# Mutating a minibinder against RimM

The target is ribosome maturation factor RimM from Tissierellia bacterium.

Target sequence: MKNRVALGKIVKSVGLRGDVKIQTYSSDSSLREGLRIYCAIDELLVEKLRPHKNMLVARFAGRDSIEDTKDLIGLEIYMDREDVELEDGEYLVRDLIGCEVFDRGVSVGHIEDIIQNTFQDIYVVEGKRSILIPAVDAFVKEIDIEALRIDVELIEGM

Starting binder: GNYEMTEKDKNISSPEELLEAFKKVDLTPEQKRRREIFKELVKSMSEEDAVALAWLFGVQLVRENGKNNPDIRAFINRLVERLLIRQGYIQQ

Predicted complex (target, then binder):
Amino acid sequence: MKNRVALGKIVKSVGLRGDVKIQTYSSDSSLREGLRIYCAIDELLVEKLRPHKNMLVARFAGRDSIEDTKDLIGLEIYMDREDVELEDGEYLVRDLIGCEVFDRGVSVGHIEDIIQNTFQDIYVVEGKRSILIPAVDAFVKEIDIEALRIDVELIEGM
Amino acid sequence: GNYEMTEKDKNISSPEELLEAFKKVDLTPEQKRRREIFKELVKSMSEEDAVALAWLFGVQLVRENGKNNPDIRAFINRLVERLLIRQGYIQQ
Repeated sequence: MKNRVALGKIVKSVGLRGDVKIQTYSSDSSLREGLRIYCAIDELLVEKLRPHKNMLVARFAGRDSIEDTKDLIGLEIYMDREDVELEDGEYLVRDLIGCEVFDRGVSVGHIEDIIQNTFQDIYVVEGKRSILIPAVDAFVKEIDIEALRIDVELIEGM
Repeated sequence: GNYEMTEKDKNISSPEELLEAFKKVDLTPEQKRRREIFKELVKSMSEEDAVALAWLFGVQLVRENGKNNPDIRAFINRLVERLLIRQGYIQQ
């Protein structure tokens, strides 16, 4: 399980420039400017943060209007407390980028990107088509960084 | 849109329940077929792998259906969140 800690809930829009009000679960919240935080599928980068009574008002990168906040209202937000693992994953990410991916011995493409800081890491494989592969043992069978090779077993629909 | 969580949606606790709930997202024929395939596969997977597969379906839908539709995007996030909380992958 990824070690995610709930920070609070986005409760409403504030003003016209994409600010949202966040009810934190702890008065000593770890929420800060520059932090990447998460909902179930997406991540947000905190650009601005200010206190407002017992809540916080935040603005996220790329969300500069009230319309840009509509999908966030009511969502719980989380942080990854495993910063040391992120540093280790950063090195692993660089080693993984460019590896050729084989589905039961047949090349399907290369690692173009890795989506991290979600529920599971997702390998983004680019070849004849784009494939998203959760980095779990059910699908990722072997990684050989020295050979620049990753062996997977895909299922229909991936 | 009018994507509201029902009581059944709020009580999602298994990968199959999450996959079933995605029928409320206006699915293309290809997505409907994929959902049925995933529903069958999760029956024979470990719980951890089944959760990952159901979650992946949500990720695919956000990229495919939610690109320019914040209501559907928020709805998918809320459904997936319920499963992850109930399965213990998200702490509060």

All structures and binding effects described here were computed, not measured.

## 1. p.Leu56Met

The binder's Leu56, in helix 4, rested against the target's Pro134 and Met158. Predicted binding of the p.Leu56Met mutant was weaker than that of the starting design. The model could not place it reliably on the target, leaving no contacts to explain why.

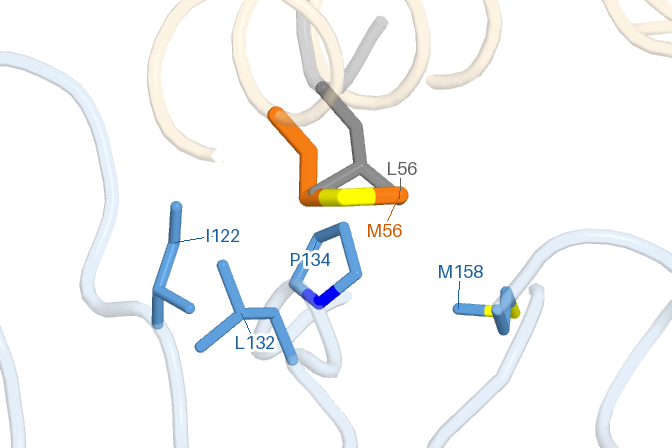
Close-up of p.Leu56Met with target Ile122, Leu132, Pro134 and Met158, showing the old side chain in gray, the new one in orange and target residues in blue. The close-ups each come from a single predicted structure, whose polar contacts are dashed; the text follows the consensus of the predictions, so the two can differ.

## 2. p.Glu48Leu/p.Ile90Thr

Neither Glu48 in helix 4 nor Ile90 in the tail made steady contact with the target. With both mutations, the binder was predicted to bind much more strongly, and this became the working design. Leu48 lay against the target's Phe119, while Thr90 grazed its Thr118. Leucine plausibly suits an aromatic neighbor better than charged glutamate does, though neither mutation was tested alone.

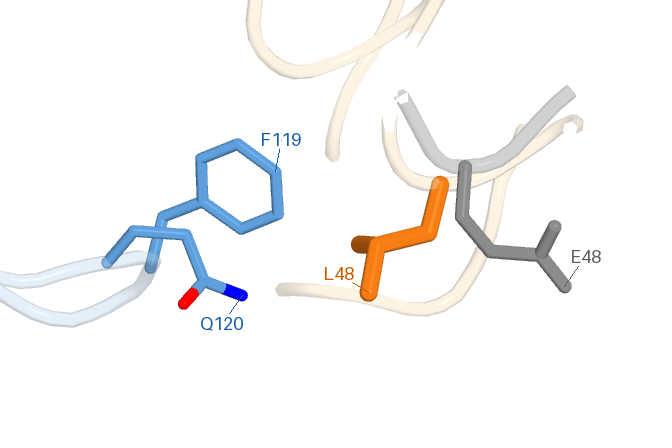
Close-up of p.Glu48Leu with target Phe119 and Gln120.

## 3. p.Arg33Asn/p.Leu84Val

Arg33 in helix 3 formed a salt bridge with the target's Glu156, and Leu84 in helix 5 touched its Phe119. Relative to the working design, this pair greatly weakened the predicted association. No dependable pose emerged. Asparagine lacks arginine's charge and valine is shorter than leucine, so either could have been responsible.

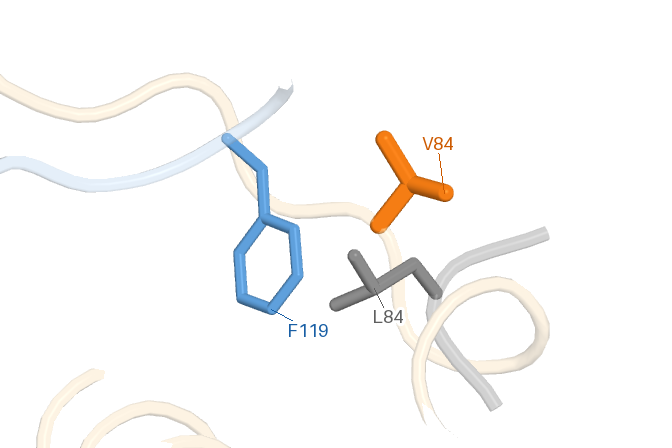
Close-up of p.Leu84Val with target Phe119.

## 4. p.Leu56Met

In the working design, Leu56 contacted the target's Leu132, Pro134 and Met158. After p.Leu56Met, the modelled binder held on more tightly, and the mutation was kept.

The pose shifted, with Met56 trading the target's Met158 for Ile122. Binder Ala52 gained target Pro134 as Trp55 lost it, and Val59 reached target Leu132. Flexible methionine may have settled better into this hydrophobic patch, but given mutant 1, its benefit apparently depended on the mutations at 48, 90 or both.

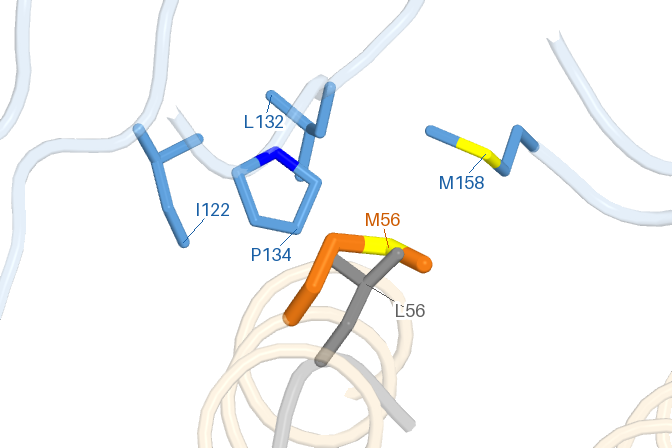
Close-up of p.Leu56Met with target Ile122, Leu132, Pro134 and Met158.

## 5. p.Val59Phe

Val59, in helix 4, sat against the target's strand residues Ile122 and Leu132. In silico, p.Val59Phe lowered affinity sharply. Phe59 kept both partners and also reached the target's Ile115, so the contacts alone did not explain the drop. The ring may have been too bulky for a comfortable fit.

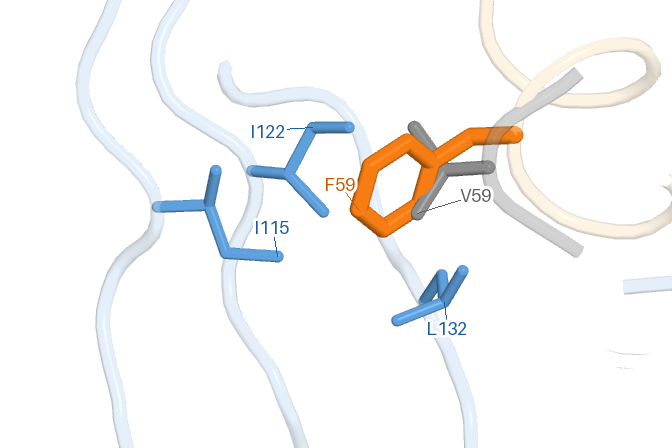
Close-up of p.Val59Phe with target Ile115, Ile122 and Leu132.

## 6. p.Leu53Phe/p.Arg63Tyr

Along helix 4, Leu53 touched the target's Phe139 and Ile155, and Arg63 leaned on its Leu132. Predicted binding with these mutations was far worse than that of the working design. The mutant's position on the target was uncertain. Either new ring might have crowded the interface, or the lost charge might have mattered.

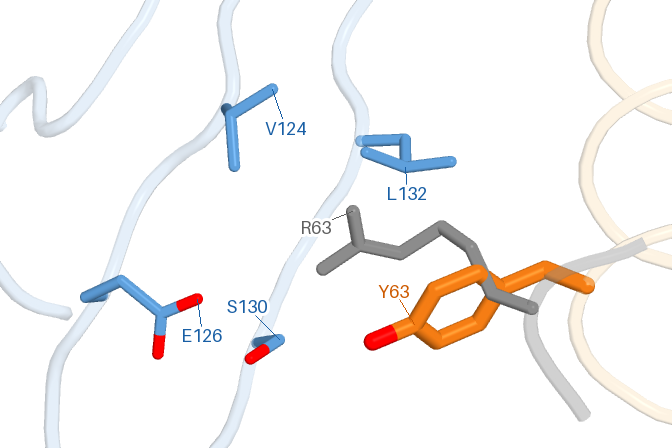
Close-up of p.Arg63Tyr with target Val124, Glu126, Ser130 and Leu132.

## 7. p.Ala52Leu/p.Gln60Glu

Also in helix 4, Ala52 nestled among the target's Phe119, Pro134 and Val136, while Gln60 hydrogen-bonded to the backbone of its Gly157. This mutant's computed binding was much weaker than the working design's. It lacked a trustworthy pose. Leucine may have overfilled alanine's space, and glutamate cannot normally donate a hydrogen bond as glutamine can, but the effects could not be separated.

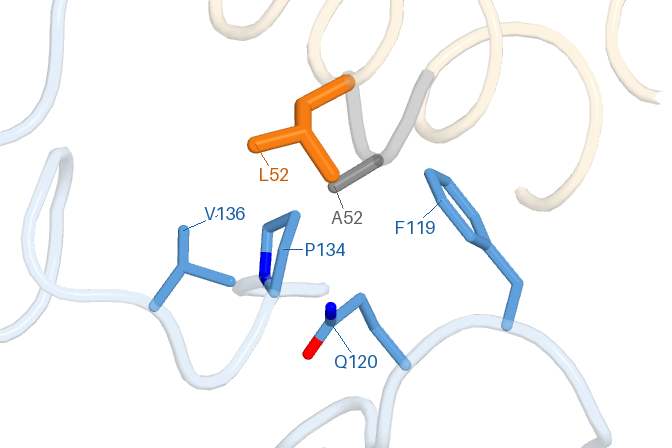
Close-up of p.Ala52Leu with target Phe119, Gln120, Pro134 and Val136.

## 8. p.Ala52Thr

Here only Ala52 changed, beside the target's Phe119, Pro134 and Val136. With threonine there, the binder was expected to bind less strongly. Thr52 retained those neighbors, but Trp55 lost the target's Asn117 and Val59 lost its Leu132. The larger, branched side chain may have nudged helix 4 out of place.

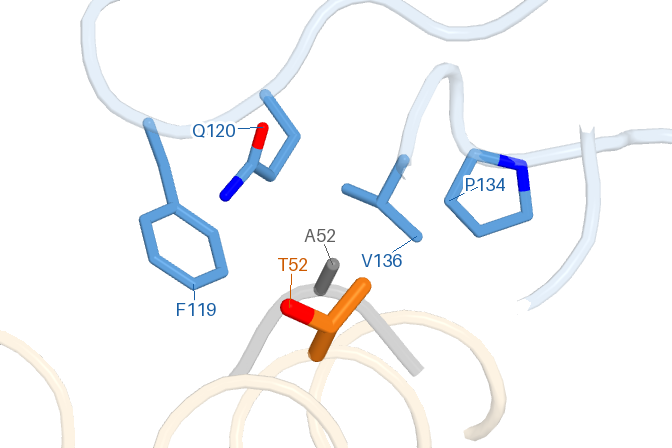
Close-up of p.Ala52Thr with target Phe119, Gln120, Pro134 and Val136.

## 9. p.Phe38Tyr/p.Ala52Thr

The same mutation at 52 was paired with one at Phe38, which met the target's Ile155 and Gly157 from helix 3. Together they weakened the predicted association relative to the working design.

Tyr38 lost the target's Gly157, Thr52 its Phe119, and Met45 its Phe139. The Trp55 and Val59 losses from mutant 8 recurred. Since Thr52 was unfavorable alone, tyrosine's role remained unclear.

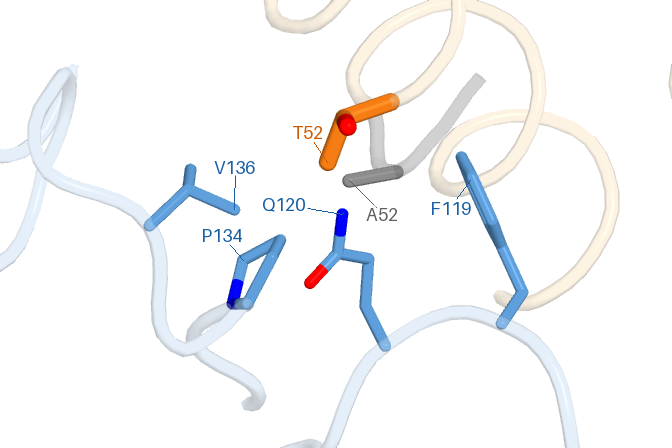
Close-up of p.Ala52Thr with target Phe119, Gln120, Pro134 and Val136.

## 10. p.Gln60Met

This mutation changed only Gln60, the hydrogen-bond partner of the target's Gly157 backbone. After it, the modelled binder held on far more loosely.

Met60 merely brushed the target's Leu132. Binder Arg34 picked up a hydrogen bond to the Gly157 backbone, Phe38 traded target Ile155 for Met158, and Ala52 lost target Pro134. Glutamine's amide probably anchored this region in a way nonpolar methionine could not.

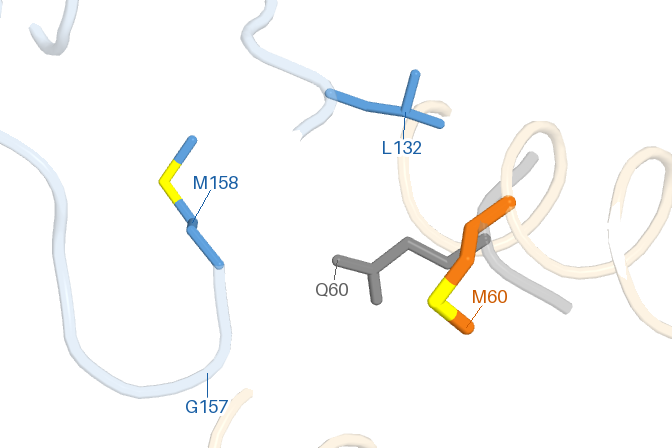
Close-up of p.Gln60Met with target Leu132, Gly157 and Met158.

## 11. p.Met5Leu

Met5, in a loop near the binder's N-terminus, had no lasting contact with the target. In silico, p.Met5Leu raised affinity, and it joined the working design. Leu5 made no lasting contact either, so the interface offered no explanation.

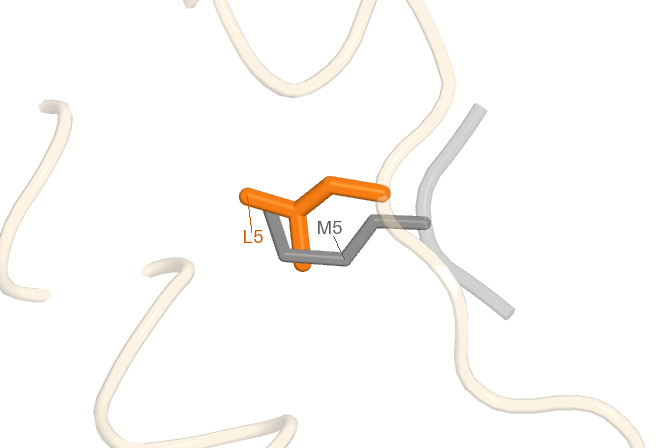
Close-up of p.Met5Leu, with no target residue near enough to be drawn.

## 12. p.Val59Phe

With Leu5 in place, Val59 still touched the target's Ile122 and Leu132. Predicted binding after p.Val59Phe was far worse than that of the working design.

Phe59 contacted the target's Ile115 and Ile122 but left Leu132. Binder Trp55 lost target Asp121, Met56 lost target Ile122, and Tyr89 lost its backbone hydrogen bond to target Thr118. Together with mutant 5, this suggested too little room for a ring.

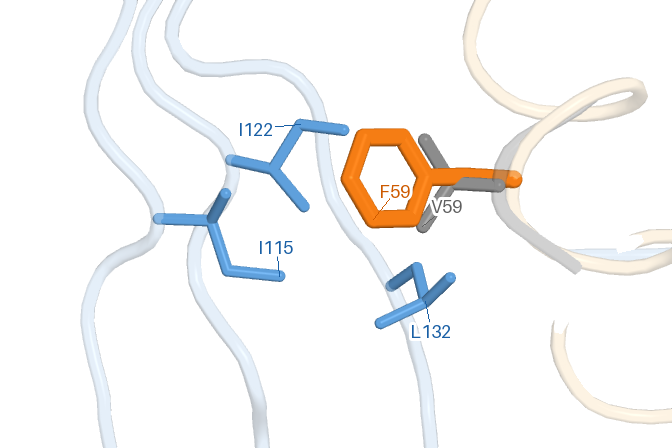
Close-up of p.Val59Phe with target Ile115, Ile122 and Leu132.

## 13. p.Arg34His/p.Thr90Tyr

Arg34 in helix 3 lay against the target's Gly157, and Thr90 by now hydrogen-bonded to its Thr118. The double mutant's computed binding was much weaker than the working design's. His34 still touched Gly157, whereas Tyr90 only skimmed Thr118. The missing hydrogen bond, tyrosine's bulk and the loss of arginine's charge were all possible causes.

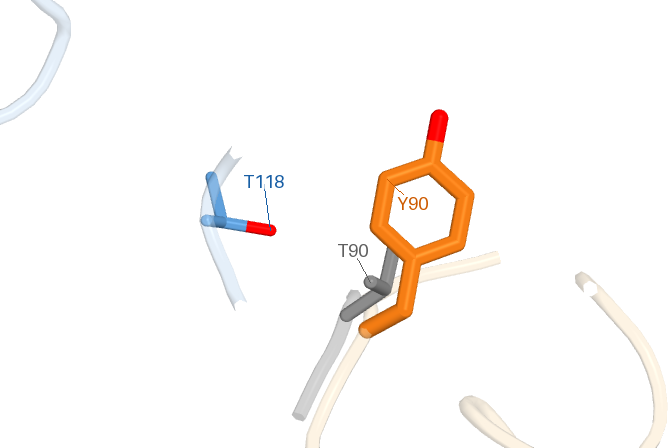
Close-up of p.Thr90Tyr with target Thr118.

## 14. p.Leu84Met

Leu84 met the target's Phe119 from helix 5. With methionine there, the binder was predicted to bind about as strongly, and the working design kept leucine. Met84 preserved the contact, suggesting that either similarly sized hydrophobic side chain could cover the ring.

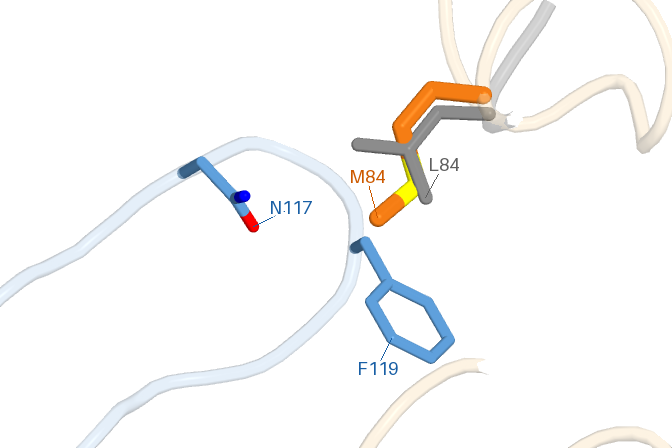
Close-up of p.Leu84Met with target Asn117 and Phe119.

## 15. p.Thr90Lys

This time Thr90, hydrogen-bonded to the target's Thr118, changed alone. Relative to the working design, p.Thr90Lys left the predicted association essentially unaltered and was not adopted. Lys90 made only glancing contact with Thr118. The hydrogen bond therefore seemed dispensable, and an unlikely sole cause of mutant 13's drop.

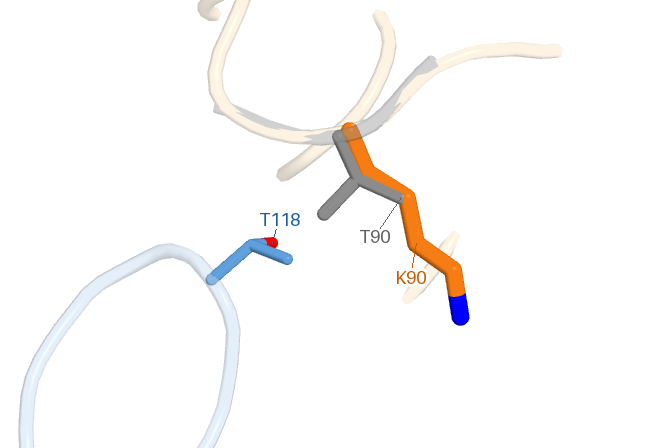
Close-up of p.Thr90Lys with target Thr118.

## 16. p.Ile37Tyr/p.Trp55Tyr

Ile37 in helix 3 touched the target's Glu156, while Trp55 in helix 4 spread across its Asn117, Phe119, Gln120, Asp121 and Ile122. After both mutations, the modelled binder held on about as tightly, and the working design stayed unchanged.

Tyr37 kept the Glu156 contact. Tyr55 lost the target's Gln120 and Asp121 but added a hydrogen bond to its Asn117, and Leu48 reached its Gln120. These gains may have offset the smaller ring.

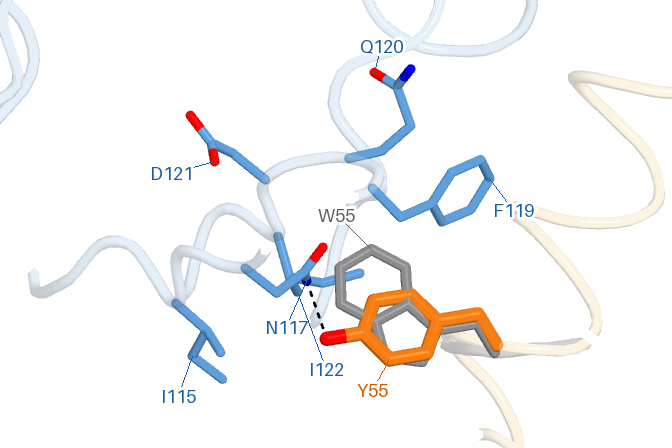
Close-up of p.Trp55Tyr with target Ile115, Asn117, Phe119, Gln120, Asp121 and Ile122.

## What RimM wants from a binder

The best design was mutant 11, carrying p.Met5Leu/p.Glu48Leu/p.Leu56Met/p.Ile90Thr. It had a confidently modelled interface and far stronger predicted binding than the starting design.

Final binder: GNYELTEKDKNISSPEELLEAFKKVDLTPEQKRRREIFKELVKSMSELDAVALAWMFGVQLVRENGKNNPDIRAFINRLVERLLIRQGYTQQ

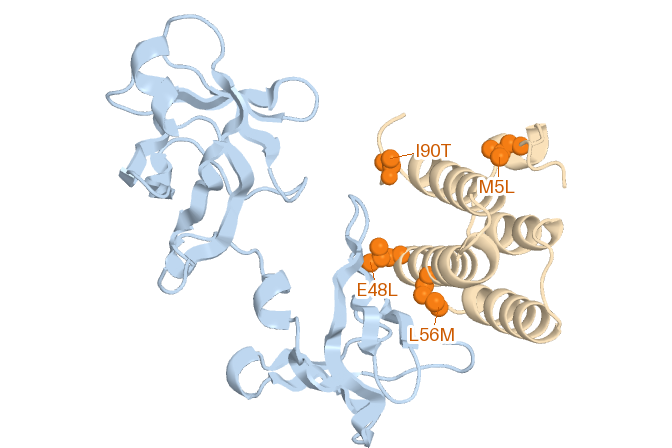
The final complex, with the target in pale blue, the binder in pale orange and side chains that differ from the start as orange spheres.

The predictions favored a closely fitted, largely hydrophobic helix 4. That meant small alanine at 52 against the target's Pro134 and Val136, compact valine at 59 against its Ile122 and Leu132, and methionine at 56 once Leu48 and Thr90 were present. The target's Phe119 was surrounded by binder Leu48, Val51, Trp55, Leu84 and Tyr89. There was some latitude here, with methionine tolerated at 84 and tyrosine at 55, the latter tested only alongside Tyr37.

Near the target's C-terminus, the predictions favored glutamine at 60 for its hydrogen bond to the Gly157 backbone. The best design also kept Phe38, Leu41 and Leu53 against target Ile155 and Arg33's salt bridge to target Glu156, although no mutant isolated their contributions. Away from the interface, Leu5 was preferred for unexplained reasons.

The clearest things to avoid, according to the predictions, were extra bulk at 52 or 59 and a nonpolar replacement for Gln60.